# Fitting a minibinder to a bacterial methyltransferase

The surface covered by the binder was mostly helical, with loops between the helices, and it mixed aromatic and aliphatic side chains with many lysines. It belonged to a SAM-dependent methyltransferase from an Erysipelotrichaceae bacterium.

Target sequence: MLDIRLQTIYDMLKKGMIVADIGSDHAFLPIELVKTGKSEKVYACEIADGPLLRAKNNIEKYGFSDKVIAIKSDGLNNVPIDTEAIVIAGVGFYTAKKIFEDNLSRLDKFKQIIIQVNSDIDLLRKWISDNNFTIENEIIVKKRHYYTIIEISTKYNEGYNSKELLFGPILMKTKTDVYIEYLNKELIKYKKILPKVDDNKKEEINKIIKFINEILK

Starting binder, 91 residues: MPELSALEEIRSLLFTAEVLDLLDADDISSSDGRQAIYDLKHGAAANEAYVTAQRAAGNDSDEVRDAARLLAELRDVIARLEEKAREVRRQ

Predicted structure:
């Protein structure tokens, strides 16, 4: 059974895609995709031999060696050409950026690109914006922490403003209960620190507080 | 360049760390605080790798030197955050 983060990624994937899960670790998402029949073939990709062996062992243990293929790949470098959707989850922003930039021209070949970064999601959104890519969907979930999963495409977008980069252009529209809870926690945090910051930082913190209040209105 | 520069990325990480450093020790030691420290450490490591690669390629620009300096500041703040979190756990 997938945790809420992996289950959300599973739910976002369209049925019938050949999927590559980049940094799959234990291959839980790949195995679930083929076990349920959502995908007929999935690549479980790992950069290092240790994680690759763990993925291979789980794939064999659960009996899906004919449909889940473990591949040693540095990001997208060895992802097979028949791949239709990619998942890049549980990584830092810099890792995600490197994965994309090493194969930037290939991104328009994928029908779905799903990303979950552990931190600095505003930097990820800025990278997407600077490349004139489109944020197609955003879902925020909570386990012990908040996780935001983003779907993007290479469809042209003229860019996102600073509020959208910080707080999510799709999340701001859908305003789910989890998102509102997240914003209220952020608001409390910034209000706590405002009296403690130097005068030169007060303007930036007040701007963030203003954005949160506008979204919550 | 259409992409975020390494200096802008490092400044963003440093801002996040400085915000955390202003929170009290209980906030820093919480589940959310520990995750934020972990994420800062990963961002710092990635940028240290970038600076190392630039220097190995012979790049001695002011940009690379400034990045190294800001990374040293970021490491110092992260170390303070980790110490604050450890002190709460000992209590």
């Amino acid at each position: 059974m997938l945790d809420i983060r992996l289950q959300t990624i599973y739910d976002m994937l369209k049925k019938g895609m050949i999927v590559a899960d980049i940094g799959s670790d234990h291959a839980f998402l790949p195995i679930e995709l083929v076990k349920t029949g959502k995908s007929e073939k999935v690549y479980a990709c790992e950069i290092a031999d240790g994680p690759l062996l763990r993925a291979k062992n789980n794939i064999e243990k659960y009996g899906f060696s004919d449909k889940v293929i473990a591949i040693k790949s540095d990001g997208l470098n060895n992802v097979p050409i028949d791949t239709e959707a990619i998942v890049i989850a549980g990584v830092g922003f810099y890792t995600a950026k490197k994965i994309f930039e090493d194969n930037l021209s290939r991104l328009d070949k994928f029908k779905q690109i799903i990303i979950q970064v552990n931190s600095d999601i505003d930097l990820l959104r800025k990278w997407i914006s600077d490349n004139n890519f489109t944020i197609e969907n955003e879902i925020i979930v909570k386990k012990r922490h908040y996780y935001t999963i983003i779907e993007i495409s290479t469809k042209y977008n003229e860019g996102y403003n600073s509020k959208e980069l910080l707080f999510g252009p799709i999340l701001m529209k859908t305003k789910t209960d989890v998102y509102i809870e997240y914003l209220n926690k952020e608001l409390i945090k910034y209000k706590k620190i405002l009296p403690k910051v130097d005068d030169n930082k007060k303007e930036e913190i007040n701007k963030i507080i203003k954005f949160i209040n506008e979204i919550l209105k | 360049m259409p992409e975020l520069s390494a200096l802008e990325e490092i400044r963003s990480l440093l801002f996040t760390a400085e915000v955390l450093d202003l929170l009290d020790a209980d906030d820093i030691s919480s589940s959310d605080g520990r995750q934020a420290i972990y994420d800062l450490k990963h961002g710092a490591a990635a940028n240290e790798a970038y600076v190392t690669a630039q220097r190995a390629a012979g790049n001695d620009s002011d940009e690379v030197r400034d990045a190294a300096r800001l990374l040293a500041e970021l490491r110092d703040v992260i170390a303070r955050l980790e110490e604050k979190a450890r002190e709460v756990r000992r209590q």

All structures and binding effects here, however plausible, were computed and not measured. Each mutant was compared with the parent sequence, meaning the best design up to that point. Replacements always refer to the binder, and target residues are identified as such.

## The first helix and its flanks

S12Q + L22D altered two positions on the binder's first helix. S12 had grazed target D122 and L123, while L22 lay against target I193, K196 and V197. The affinity prediction came back down, and no reliable pose emerged. Aspartate is costly to shield from water, so it probably suited L22's greasy site poorly, though S12Q may have contributed.

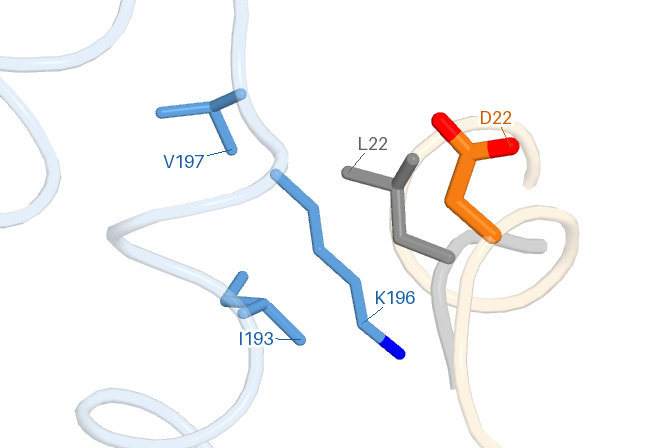
L22D laid onto the parent's pose beside target I193, K196 and V197, with the old side chain gray, the new one orange and target residues blue. Throughout, dashed lines are the polar contacts of just the one model drawn; the text goes by what most predictions agree on, which may be fewer bonds.

The binder was next changed by S12D + V19T, where V19 had rested on target I193. What followed for predicted binding was impairment, with an uncertain pose. Threonine matches valine in shape but trades a methyl for a hydroxyl, perhaps unwelcome against isoleucine. Aspartate at 12 might also have repelled target D122.

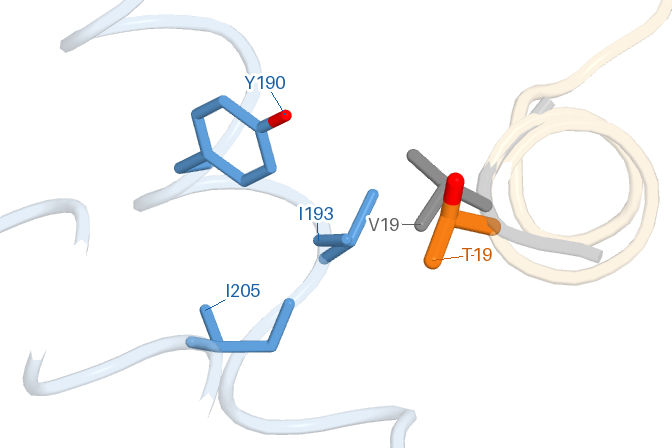
V19T laid onto the parent's pose near target Y190, I193 and I205.

In E9Q + L23Q + D32G, E9 had lain on target F93 and Y94, L23 on target K189 and I193, and D32 had formed a salt bridge with target K185. Compared with the parent sequence, this mutant showed a predicted loss of affinity and could not be placed reliably. Removing a nonpolar contact and an ion pair together could account for that.

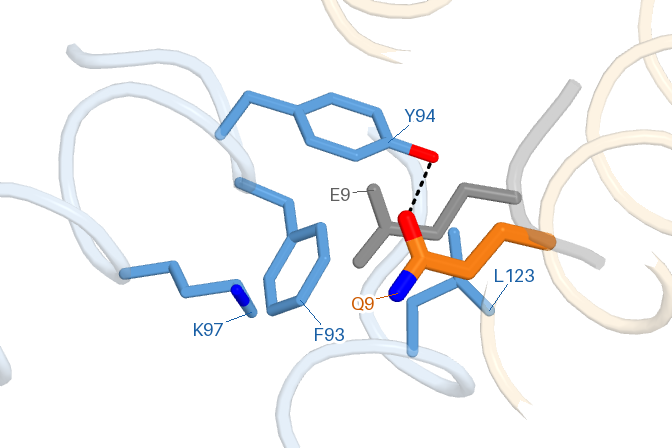
E9Q beside target F93, Y94, K97 and L123.

E3G + E9K replaced a loop glutamate that had no lasting contact, and reversed the charge beside target F93 and Y94. The modelled grip was looser than before, and the pose was unresolved. Lysine at 9 may have been repelled by nearby target K97.

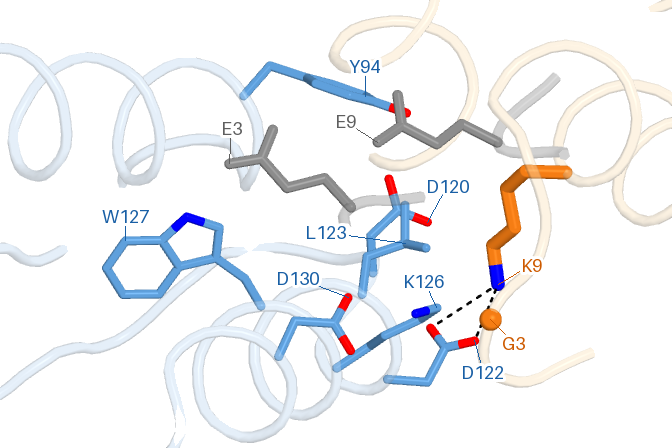
E9K and E3G with target Y94, D120, D122, L123, K126, W127 and D130.

E9I + D27Y + S31E changed the residue on that aromatic pair, the salt-bridge partner of target K192, and a serine brushing target R144 and H145. Predicted affinity went down, and no dependable pose was found. Tyrosine could not have kept the ion pair, but the three effects were inseparable.

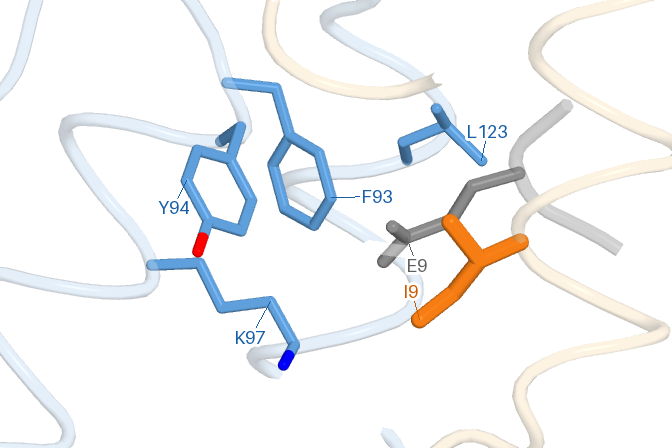
E9I beside target F93, Y94, K97 and L123.

## The third helix and the lysine-rich face

The binder was changed by D39N + N47L on its third helix. D39 had only skimmed target N118 and S119, and N47 had no regular partner. The result for predicted binding was enhancement, and this mutant became the parent sequence.

N39 settled against both loop residues and hydrogen-bonded to the backbone of target N118. L47 just reached target Y94, and binder V19 gained contact with target Y190. Unlike aspartate, asparagine can donate a hydrogen bond and carries no charge to desolvate, which plausibly helped, although neither replacement was tested alone.

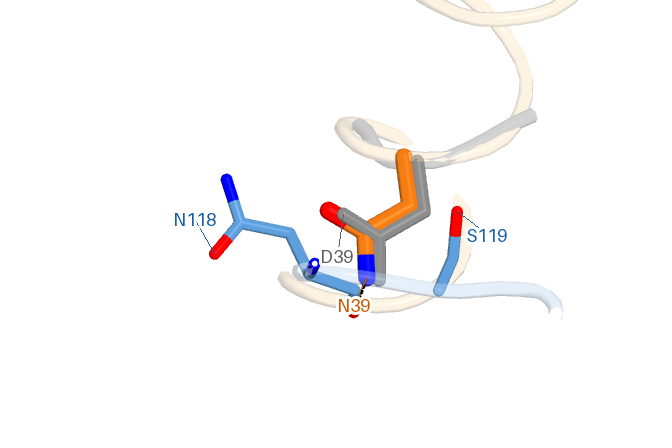
D39N beside target N118 and S119.

E8Y + F15D + V19E involved a glutamate grazing target K126, a phenylalanine on target E204, I205 and I208, and a valine on target K189, Y190 and I193. Relative to the parent sequence, the mutant showed a large predicted loss of affinity, with no credible pose. Two carboxylates facing isoleucines, one also near a target glutamate, were a likely cause.

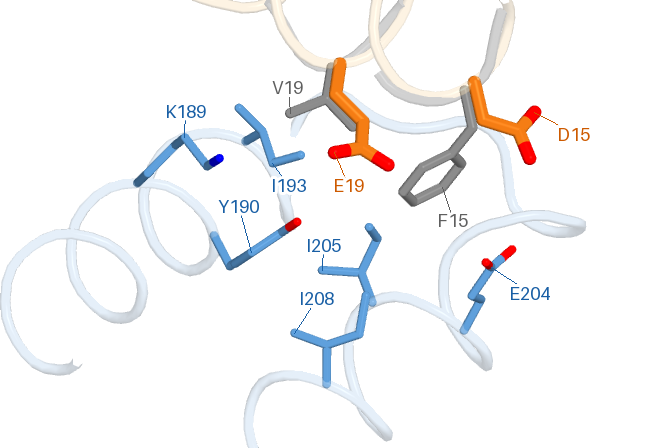
V19E and F15D laid onto the parent's pose near target K189, Y190, I193, E204, I205 and I208.

In Q35F + A46V, Q35 had touched and hydrogen-bonded to target H145, and A46 had rested on target Y94. The modelled grip was much tighter than before, and both replacements were carried forward.

F35 stayed against the histidine without the hydrogen bond, and V46 stayed on the tyrosine. Since the partners were unchanged, the gain may have come from covering those rings with more nonpolar surface.

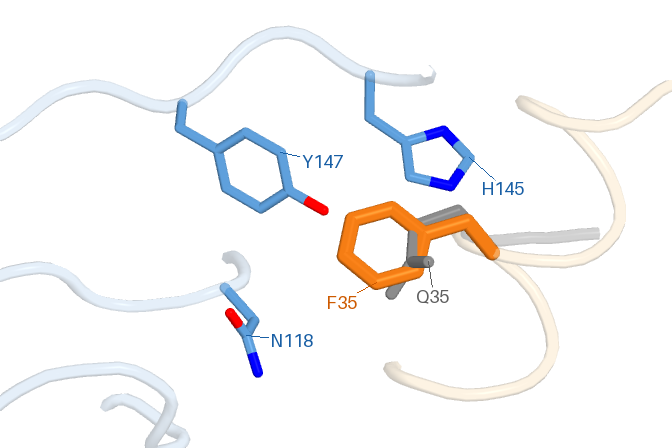
Q35F beside target N118, H145 and Y147.

E9D + L22F shortened one side chain and enlarged another. E9 now lay on target F93, Y94 and L123 and paired with target K97, while L22 held target I193, K196 and V197. The affinity prediction pointed down.

D9 kept the salt bridge and target Y94 but lost target F93 and L123, whereas F22 kept all of leucine's partners. Despite new contacts from binder S5 and L13, the shorter reach at 9 seemed the likelier problem, suggesting that charge alone was not enough there.

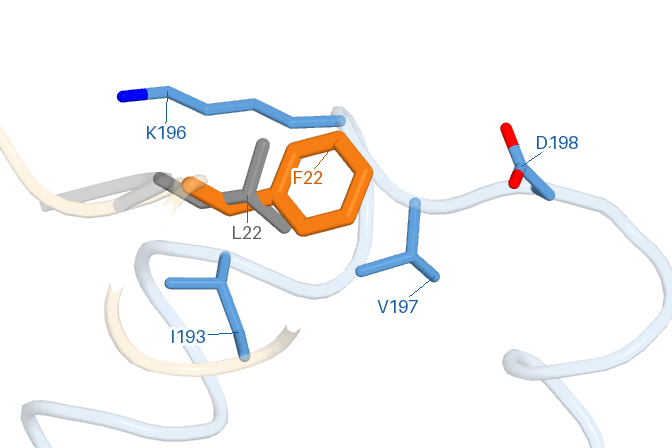
L22F beside target I193, K196, V197 and D198.

## Around the target's histidine loop

The binder was changed by L13Q + D32E + F35S. L13 had lightly touched target D120, D32 had hydrogen-bonded to target H145, and F35 had covered that histidine. Severe impairment of predicted binding followed, leaving no trustworthy pose. Serine probably left the histidine uncovered, and the longer glutamate may have misplaced its carboxylate.

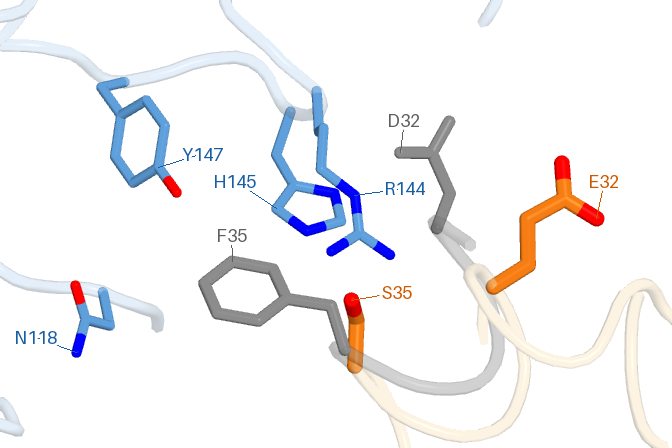
D32E and F35S laid onto the parent's pose near target N118, R144, H145 and Y147.

L13H + D27Y + R34V replaced the leucine near target D120, the aspartate paired with target K192, and an arginine close to the like charge of target R144. Against the parent sequence, the mutant showed a steep predicted loss of affinity, and its placement was uncertain. Any relief from repulsion was apparently outweighed. Both mutants containing D27Y had fared poorly, hinting that its salt bridge mattered.

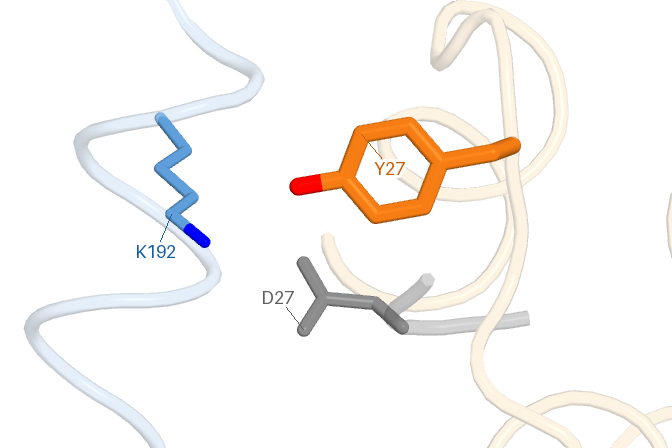
D27Y laid onto the parent's pose beside target K192.

## The amino terminus and the aromatic patch

In E3S + E9I + T16N, neither E3 nor T16 had a persistent partner, while E9 lay on target F93, Y94 and L123 and paired with target K97. The modelled grip was far tighter than before, and this mutant became the parent sequence.

S3 hydrogen-bonded to target D130 and made a backbone hydrogen bond with target K97. N16 hydrogen-bonded to target D120. I9 gave up the salt bridge but lay against all four of glutamate's partners. Small neutral donors beside carboxylates and a hydrocarbon on an aromatic patch made chemical sense, though the credit could not be divided. E9I had earlier appeared in a losing mutant, where its companions may have been responsible.

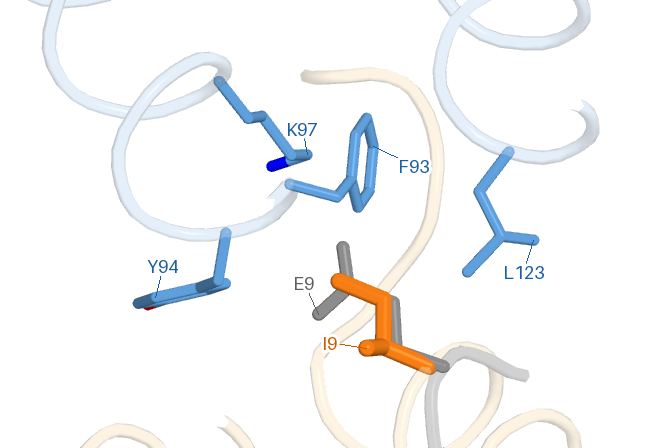
E9I beside target F93, Y94, K97 and L123.

S3E + F35S altered the serine bonded to target D130 and K97, and the phenylalanine now resting on target N118, H145 and Y147. Computed affinity fell.

E3 lost those bonds and approached the like charge of target E101, S35 scarcely reached the histidine, and binder L4 lost target W127. Charge repulsion and lost ring packing were both plausible causes.

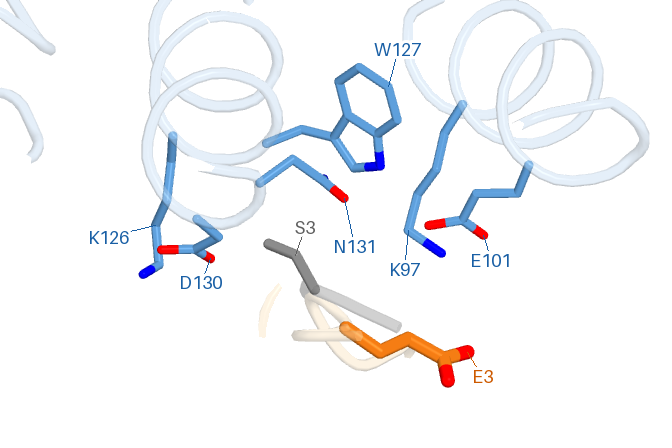
S3E near target K97, E101, K126, W127, D130 and N131.

## Along the length of the first helix

The binder was changed by F15N + E18K + L23Y. F15 had lain on target K201, E204 and I205, E18 had paired with target K201, and L23 had covered target K189, K192 and I193. There was essentially no net effect on predicted binding, and the parent sequence was retained.

N15 hydrogen-bonded to target K201, while K18 had no steady partner. Y23 kept leucine's contacts and added a hydrogen bond to the backbone of target K189. The new bonds may have offset the lost packing and salt bridge.

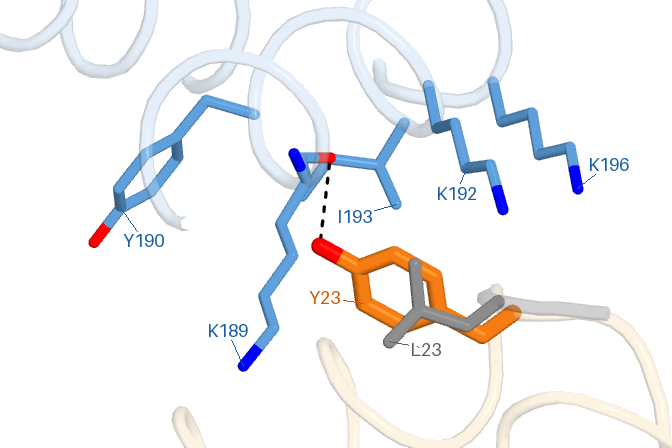
L23Y beside target K189, Y190, K192, I193 and K196.

F15Y + L23Q revisited two of those sites, the ring on target I205 and the leucine on target I193. In comparison to the parent sequence, the mutant showed a large predicted loss of affinity, with no convincing pose. Position 15 had just tolerated asparagine, and both mutants with L23Q had lost, so suspicion fell on glutamine's smaller nonpolar surface. A poorly placed tyrosine hydroxyl remained possible.

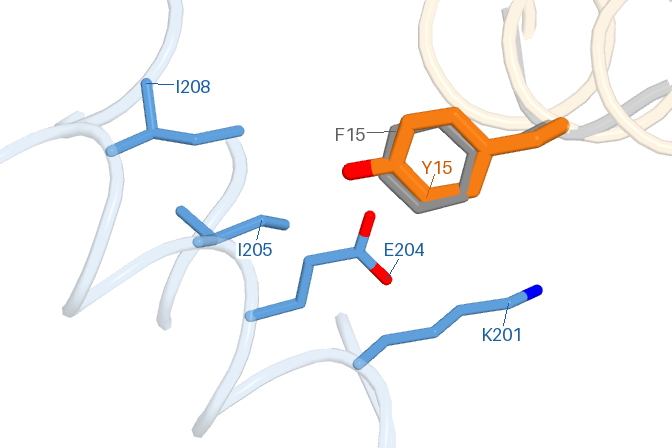
F15Y beside target K201, E204, I205 and I208.

In L13Y + V19K + L22E, L13 had skimmed target D120, V19 had rested on target I193, and L22 on target I193, K196 and V197. The modelled grip was much looser than before.

Y13 lay against target D120, and K19 hydrogen-bonded to target Y190 but left target I193. E22 lost target V197. New contacts apparently did not repay the cost of putting two charges on a hydrophobic ridge.

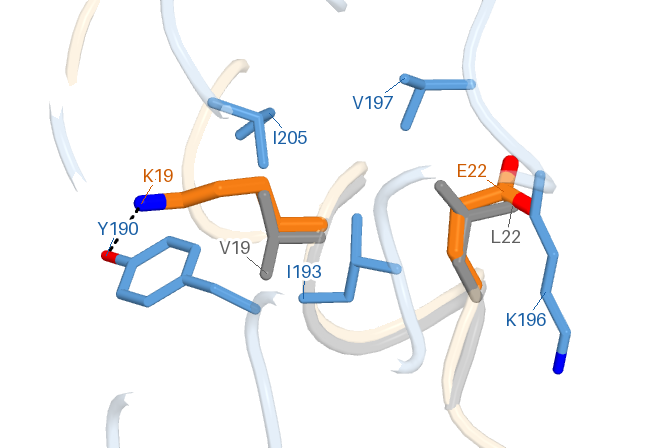
L22E and V19K near target Y190, I193, K196, V197 and I205.

P2K + S3Q + Y50D replaced a proline grazing target E101, the serine bonded to target D130 and K97, and a tyrosine brushing target Y94. The affinity prediction was roughly flat, so the parent sequence stayed.

K2 approached the like charge of target K126, and Q3 lost serine's hydrogen bonds. D50 touched and hydrogen-bonded to target Y94, perhaps compensating.

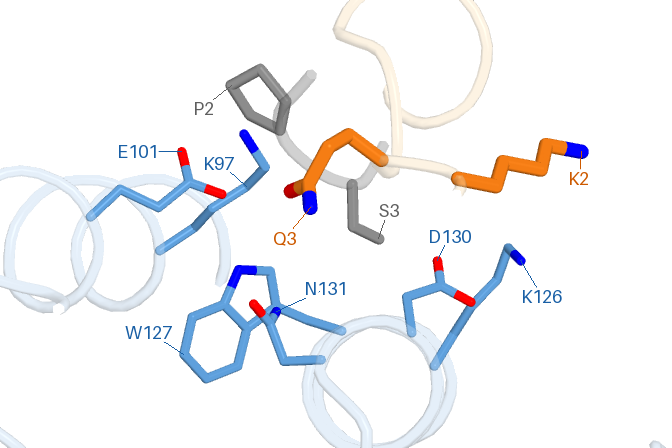
S3Q and P2K near target K97, E101, K126, W127, D130 and N131.

## What this target wants from a binder

The best design carried E3S + E9I + T16N + Q35F + D39N + A46V + N47L. It was predicted to bind far better than the starting binder, in a confidently modelled pose.

Final binder: MPSLSALEIIRSLLFNAEVLDLLDADDISSSDGRFAIYNLKHGAAVLEAYVTAQRAAGNDSDEVRDAARLLAELRDVIARLEEKAREVRRQ

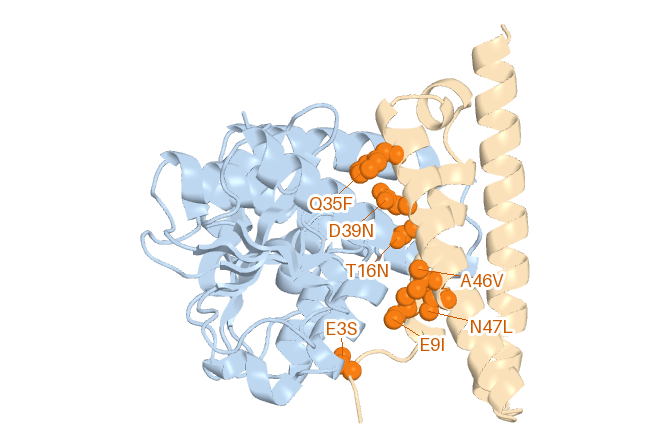
The whole final complex, with the target pale blue, the binder pale orange and side chains that differ from the start as orange spheres.

The predictions favored nonpolar cover at three sites, although replacements were always tested in groups. Binder L4, I9, V46 and L47 covered the patch around target F93, Y94 and L123. Binder V19, L22 and L23 lined the ridge around target I193, with tyrosine apparently tolerated at 23. Binder F35 supplied a ring against target H145 and Y147.

Around these sites, the predictions favored small neutral hydrogen-bonding residues: binder S3 at target D130, N16 at target D120 and N39 at the backbone of target N118. Binder D27 and D32 supplied acidic partners for target K192 and K185, while F15 and E18 seemed more negotiable.

The modelled results argued against charged or polar side chains at binder positions 19 and 22, glutamine at 23, serine at 35, tyrosine at 27, aspartate or lysine at 9, and glutamate at 3, where it faced the target's own acids.